The target is an Ig-like domain-containing protein from Clupeocephala, and the sequence used here may be just one of its domains.

Target sequence: MLEVSNSSPTLTVLPPSSEELSSTTTATLTCLANKGFPSDWTMSWKVDGTSKKQEASPGVQEKDGLYSWSSTLTLTAQEWTKAGEVTCEAQQESQTPVTKTLRRADCSG

The binder is a helical miniprotein of 94 residues, which starts as: PSNEELKEEFLRLLREMMSLLRSGDFDRERLFQMIEELYQVAKRMNVSKEKRKRFQKLIRQLHKIVRQMEDYSEEEFRKKMIEIIEELMELANQ

A model of the two together, with the target as the first chain:
Amino acid sequence: MLEVSNSSPTLTVLPPSSEELSSTTTATLTCLANKGFPSDWTMSWKVDGTSKKQEASPGVQEKDGLYSWSSTLTLTAQEWTKAGEVTCEAQQESQTPVTKTLRRADCSG
Amino acid sequence: PSNEELKEEFLRLLREMMSLLRSGDFDRERLFQMIEELYQVAKRMNVSKEKRKRFQKLIRQLHKIVRQMEDYSEEEFRKKMIEIIEELMELANQ
């Protein structure tokens, strides 16, 4: 019998663009989750450990049978300026979540 | 649908998959679609936490075998898939 594990998605967190930060009052972060299985992984966000509500997106099945998701988090520019860390999480049922953390100090914009 | 209707649909999908595998009338994309249907039906079934974990493990095994289809001869692939399908049918009837 084959050894079985979940295909946990790989997370990428994109910071707000410099253009958005300079021309608007918002800061939009994007999390991309790729290569996940099964379809019922869910995404969530934390800012400095505090949960934030976001829009859920349905998974898209790719030709290789794995799924992709995306999620956005919109902060005010003030919230973003005060943020230390923004974490994207993906979780399937009661399994330990996979996470990716973006530190604002590491962003050059 | 009732739990019995969900079980009947699950078994129907498994029998259909078995038939396709034995006839050689299958492709990777079709099998992925059928595995998703199995997952969605199993997710809706009202079963114990232990039984749900067993369903999910076996369905993940089917998915992995299909992802690795090119690594097997057709006979090896068919044998591996049918073994898991039979375990799923057995589990559904417990």

The site on the target combines loops (Glu3 to Ser7, Phe37 to Asp40, Lys63, Asp64, Gln92 and Glu93) with strand residues (Gln61, Glu62 and Gly65 to Tyr67). The binder faces it with its second and third helices.

Every structure and outcome here comes from computation, not from measured binding. Each variant is compared with the parent sequence, the best design up to that point.

## Variant 1: Glu36

Q: What happens on mutating the binder's glutamate 36 to aspartate?

A: Predicted affinity is essentially unchanged, and the parent sequence stays. From helix 2, both acids hydrogen-bond to the target's Ser39 and Tyr67. The shorter aspartate also bonds to the Ser39 backbone and rests against Tyr67, but the binder's Tyr39 loses touch with the target's Asp40. Gains and losses may cancel.

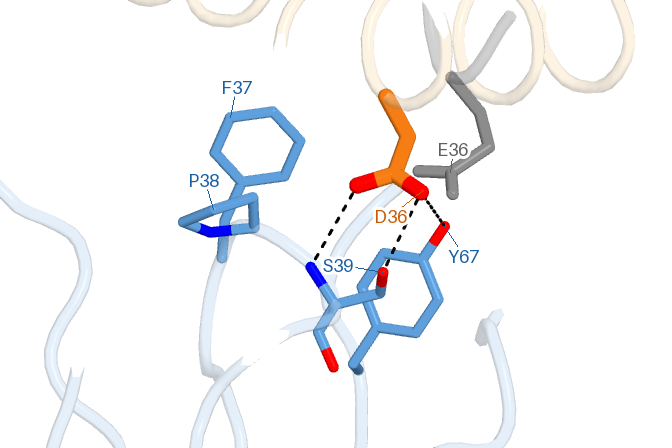
Glutamate 36 (gray) to aspartate (orange), with the target's Phe37, Pro38, Ser39 and Tyr67 in blue. Only one of the repeated predictions is pictured each time, with dashes for its possible hydrogen bonds; only those that persist from model to model count as bonds in the text.

## Variant 2: Tyr39

Q: How does the binder fare with tyrosine 39 to histidine?

A: Predicted affinity is lower. This helix 2 tyrosine lies against the target's Pro38 and Asp40 and hydrogen-bonds to the latter. The variant cannot be placed reliably, so its contacts are unknown, but the smaller ring may be unable to span both residues.

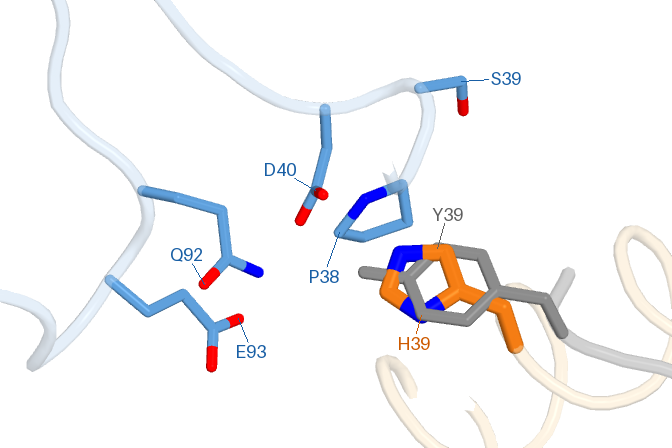
Tyrosine 39 to histidine, near the target's Pro38, Ser39, Asp40, Gln92 and Glu93.

## Variant 3: Phe32

Q: What does phenylalanine 32 to tyrosine do in helix 2?

A: It lowers predicted affinity. Phenylalanine covers the target's Asp64 and Gly65. Tyrosine does too, while also touching Gln61 and hydrogen-bonding to the Asp64 backbone. These contacts do not explain the decline, though stripping water from the added hydroxyl could carry a cost.

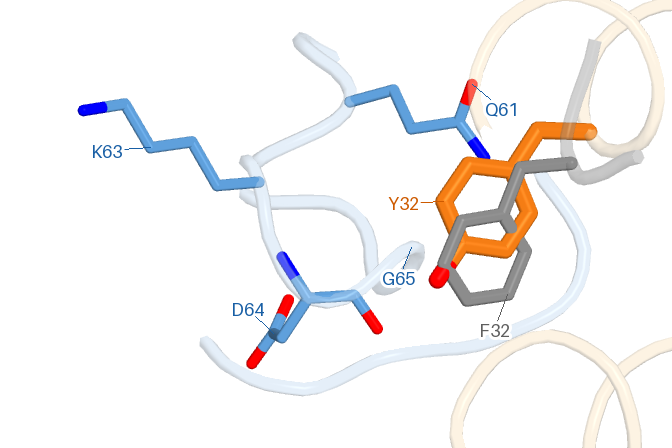
Phenylalanine 32 to tyrosine, beside the target's Gln61, Lys63, Asp64 and Gly65.

## Variant 4: Arg60

Q: What follows from arginine 60 to aspartate in helix 3?

A: Predicted affinity is far lower. Arginine hydrogen-bonds to the target's Asn6 and leans on Asn6 and Phe37. The variant has no dependable binding position. A short acid probably covers little of this patch, and it brings negative charge to an already acidic site.

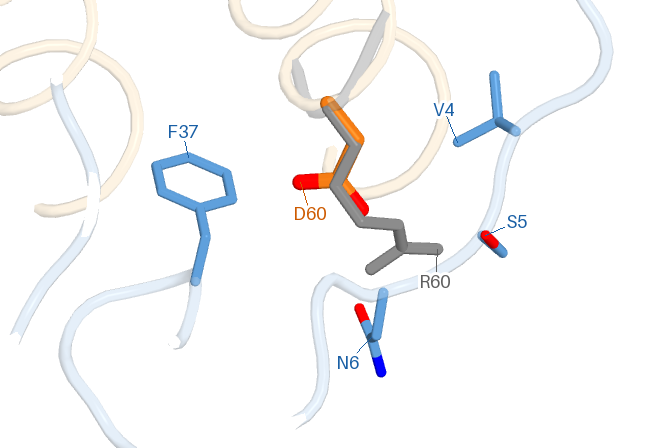
Arginine 60 to aspartate, laid onto the earlier design's pose, with the target's Val4, Ser5, Asn6 and Phe37.

## Variant 5: Glu29

Q: What is the effect of glutamate 29 to glutamine?

A: Predicted affinity is higher, and this variant becomes the parent sequence. The helix 2 glutamate has no lasting contact with the target, whereas glutamine hydrogen-bonds to the backbone of the target's Lys63, as the binder's Arg28 now does too. The amide can donate a hydrogen bond, and shedding a negative charge may ease the approach to the target's Glu62 and Asp64.

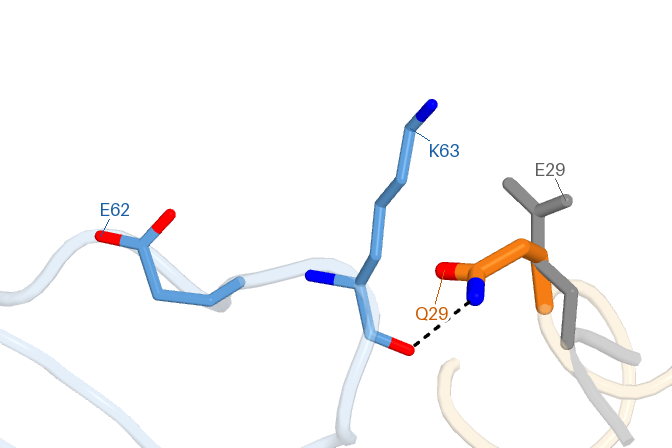
Glutamate 29 to glutamine, next to the target's Glu62 and Lys63.

## Variant 6: Glu36

Q: With Gln29 in place, what does glutamate 36 to aspartate do?

A: This time predicted affinity is lower. Aspartate makes the same local contacts as before, and the binder's Lys43 and His63 newly touch the target's Glu93 and Leu66, respectively. However, the binder's Tyr39 lets go of the target's Asp40, and its Arg60 leaves the target's Phe37. A shorter side chain may hold its partners only by shifting the binder.

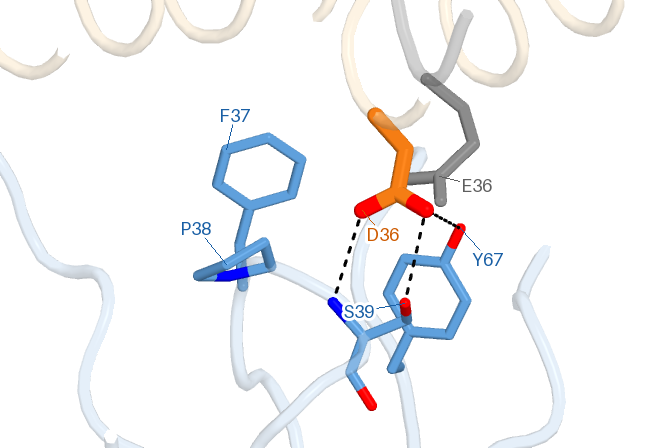
Glutamate 36 to aspartate, with the target's Phe37, Pro38, Ser39 and Tyr67.

## Variant 7: Met69

Q: How does methionine 69 to glutamine affect the design?

A: Predicted affinity stays about level, so the mutation is not kept. Neither side chain at this helix 3 position makes steady contact with the target, which likely explains why the added polarity matters so little.

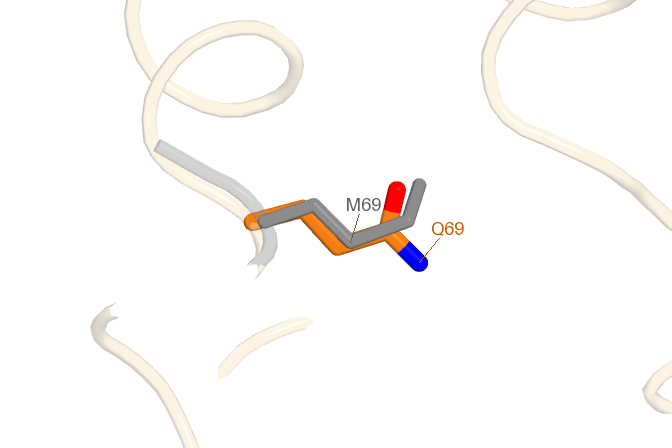
Methionine 69 to glutamine, with no target residue close enough to draw.

## Variant 8: Tyr39

Q: What comes of tyrosine 39 to valine?

A: The variant has far lower predicted affinity. Valine still touches the target's Pro38 but loses all contact with Asp40. Hydrogen bonds also vanish from the binder's Gln40 to the target's Ser39, and from its Gln56 to the target's Glu93. A small hydrophobic group apparently cannot replace tyrosine's reach and hydroxyl.

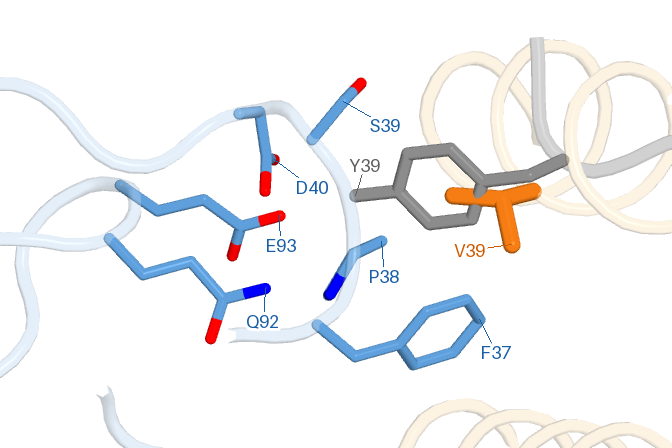
Tyrosine 39 to valine, with the target's Phe37 to Asp40, Gln92 and Glu93.

## Variant 9: Arg67

Q: What happens with arginine 67 to lysine in helix 3?

A: Predicted affinity falls sharply. In the parent sequence, arginine lies along the target's Leu66 and hydrogen-bonds to the Asp64 backbone. No reliable complex emerges with lysine. Since the charge is preserved, arginine's length and flat guanidinium group may be what counts.

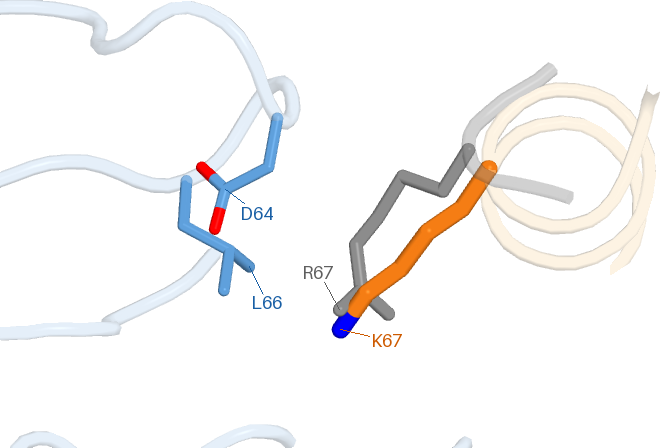
Arginine 67 to lysine, beside the target's Asp64 and Leu66.

## Variant 10: Tyr39

Q: How does tyrosine 39 to glutamate turn out?

A: Predicted affinity is much lower, and the binder's placement is uncertain. Glutamate would remove the ring from the target's Pro38 and set a negative charge beside Asp40. Together with histidine and valine, this suggests that the position needs a large ring with a far-reaching hydrogen-bond donor.

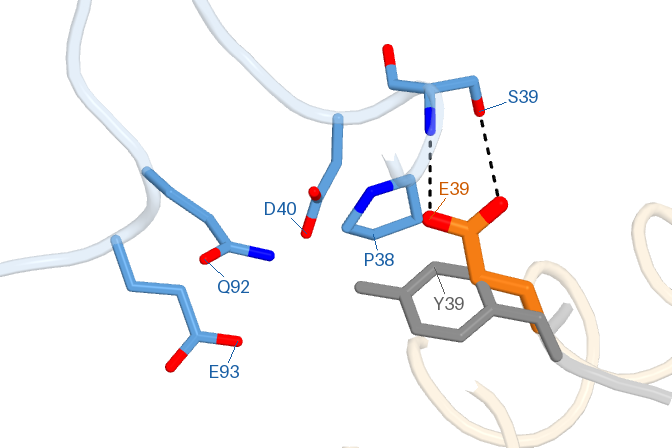
Tyrosine 39 to glutamate, near the target's Pro38, Ser39, Asp40, Gln92 and Glu93.

## Variant 11: Arg67

Q: What is the result of arginine 67 to serine?

A: Predicted affinity drops steeply, again without a trustworthy model of the complex. Serine is probably too short to cover the target's Leu66 or reach Asp64. Neither a small polar residue nor another basic one stands in for arginine.

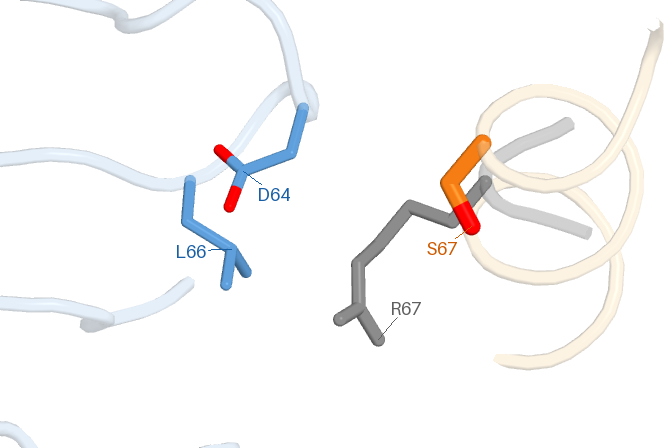
Arginine 67 to serine, beside the target's Asp64 and Leu66.

## Variant 12: Arg60

Q: What does arginine 60 to tyrosine bring?

A: Predicted affinity is far higher, and Tyr60 joins Gln29 in the parent sequence. Arginine here touches the target's Val4, Asn6 and Phe37 and hydrogen-bonds to Asn6. Tyrosine gives up that bond but spreads over all these residues and Ser5. The gain comes even though the binder's Arg28 and Arg67 lose their bonds to the target's backbone. Considering aspartate too, the patch seems to reward broad coverage, with no need for positive charge.

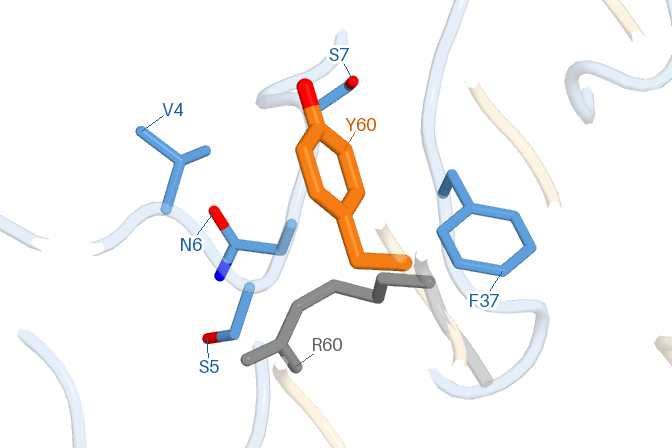
Arginine 60 to tyrosine, with the target's Val4 to Ser7 and Phe37.

## Variant 13: Lys57

Q: How does the design respond to lysine 57 to arginine?

A: Predicted affinity hardly moves, and lysine stays. From helix 3, it touches the target's Glu3 and forms a salt bridge with it, while arginine only grazes Val4. New contacts may compensate: the binder's Arg28, Tyr60 and Gln61 meet the target's Lys63 backbone, Pro38 and Val4, respectively.

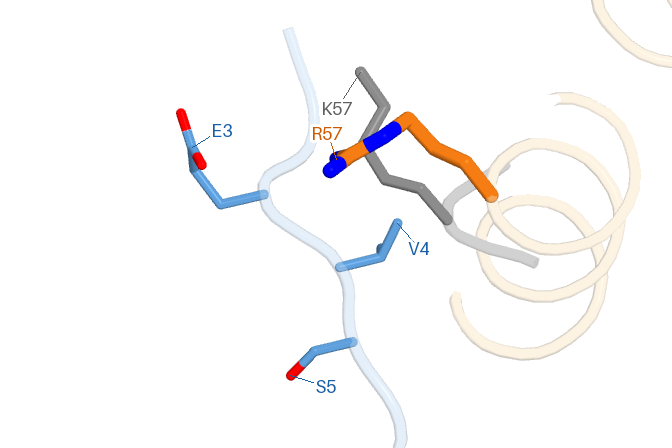
Lysine 57 to arginine, near the target's Glu3, Val4 and Ser5.

## Variant 14: His63

Q: What changes with histidine 63 to leucine in helix 3?

A: Lower predicted affinity results. Both side chains sit against the target's Phe37 and Gly65, but only histidine hydrogen-bonds to the Gly65 backbone. The binder's Tyr39 also loses a bond to the target's Gln92. These losses seem to outweigh new contacts from the binder's Tyr60 to the target's Ser7, and from its Arg67 to the target's Asp64, including a salt bridge.

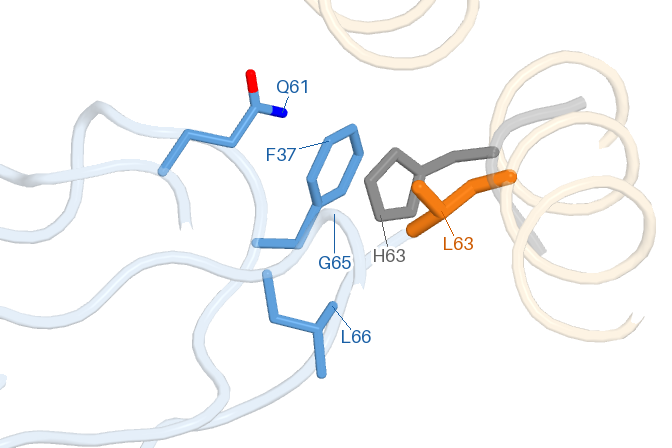
Histidine 63 to leucine, with the target's Phe37, Gln61, Gly65 and Leu66.

## Variant 15: Glu36

Q: With both Gln29 and Tyr60 present, what does glutamate 36 to aspartate do?

A: Predicted affinity is now far lower. Aspartate again engages the target's Ser39 and Tyr67, and the binder's Arg28 regains the target's Lys63 backbone. The binder's Lys43 and Lys57, though, no longer rest against the target's Asp40 and Glu3. The contacts do not account for the size of the drop, but the mutation's effect evidently depends on the surrounding sequence.

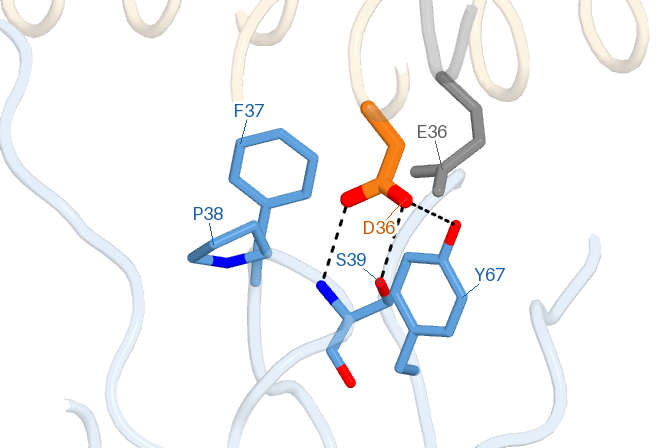
Glutamate 36 to aspartate, shown with the target's Phe37, Pro38, Ser39 and Tyr67.

## Variant 16: Glu50

Q: What about glutamate 50 to alanine?

A: Predicted affinity is much the same, and the parent sequence stands. Neither residue at this helix 3 position holds a contact with the target, so removing the charge presumably leaves the interface alone.

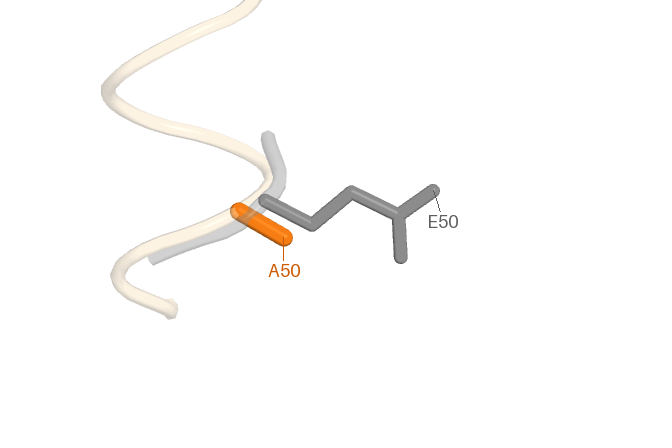
Glutamate 50 to alanine, with no target residue near enough to show.

## The final design

The best design is variant 12, which carries glutamate 29 to glutamine and arginine 60 to tyrosine. Its interface is confidently modelled, and its predicted affinity is far higher than the starting design's.

Final sequence: PSNEELKEEFLRLLREMMSLLRSGDFDRQRLFQMIEELYQVAKRMNVSKEKRKRFQKLIYQLHKIVRQMEDYSEEEFRKKMIEIIEELMELANQ

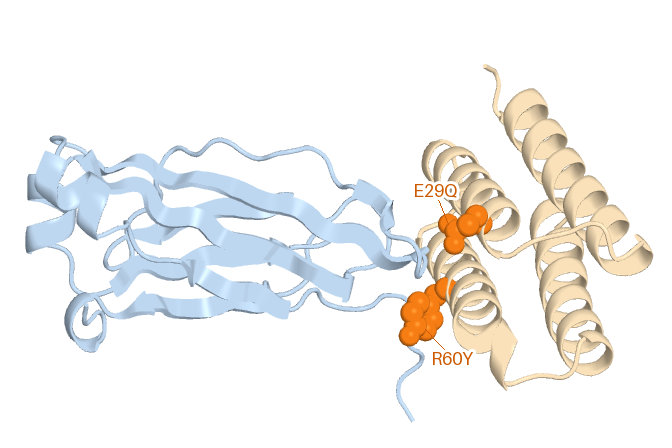
The final complex, with the target pale blue, the binder pale orange and the side chains that differ from the start as orange spheres.

## What the target wants

On the binder's helix 2, the predictions favor neutral Gln29 at the target's Lys63 backbone, Phe32 over Asp64 and Gly65, full-length Glu36 bonding to Ser39 and Tyr67, and Tyr39 spanning Pro38 and Asp40. On helix 3, they favor aromatic Tyr60 across the target's Val4 to Asn6 and Phe37, hydrogen-bonding His63 at the Gly65 backbone, and Arg67 along Leu66.

The binder's Gln40, Lys43 and Gln56 add polar contacts but are untested. Position 57 accepts lysine or arginine, and positions 50 and 69 tolerate the mutations tried.

The predictions argue against acids at binder positions 39 and 60, shorter side chains at 36, 39 and 67, a hydroxyl at 32 and leucine at 63. Extra local contacts are not enough: a mutation has to be judged by its effect on the whole interface, in the sequence that will carry it.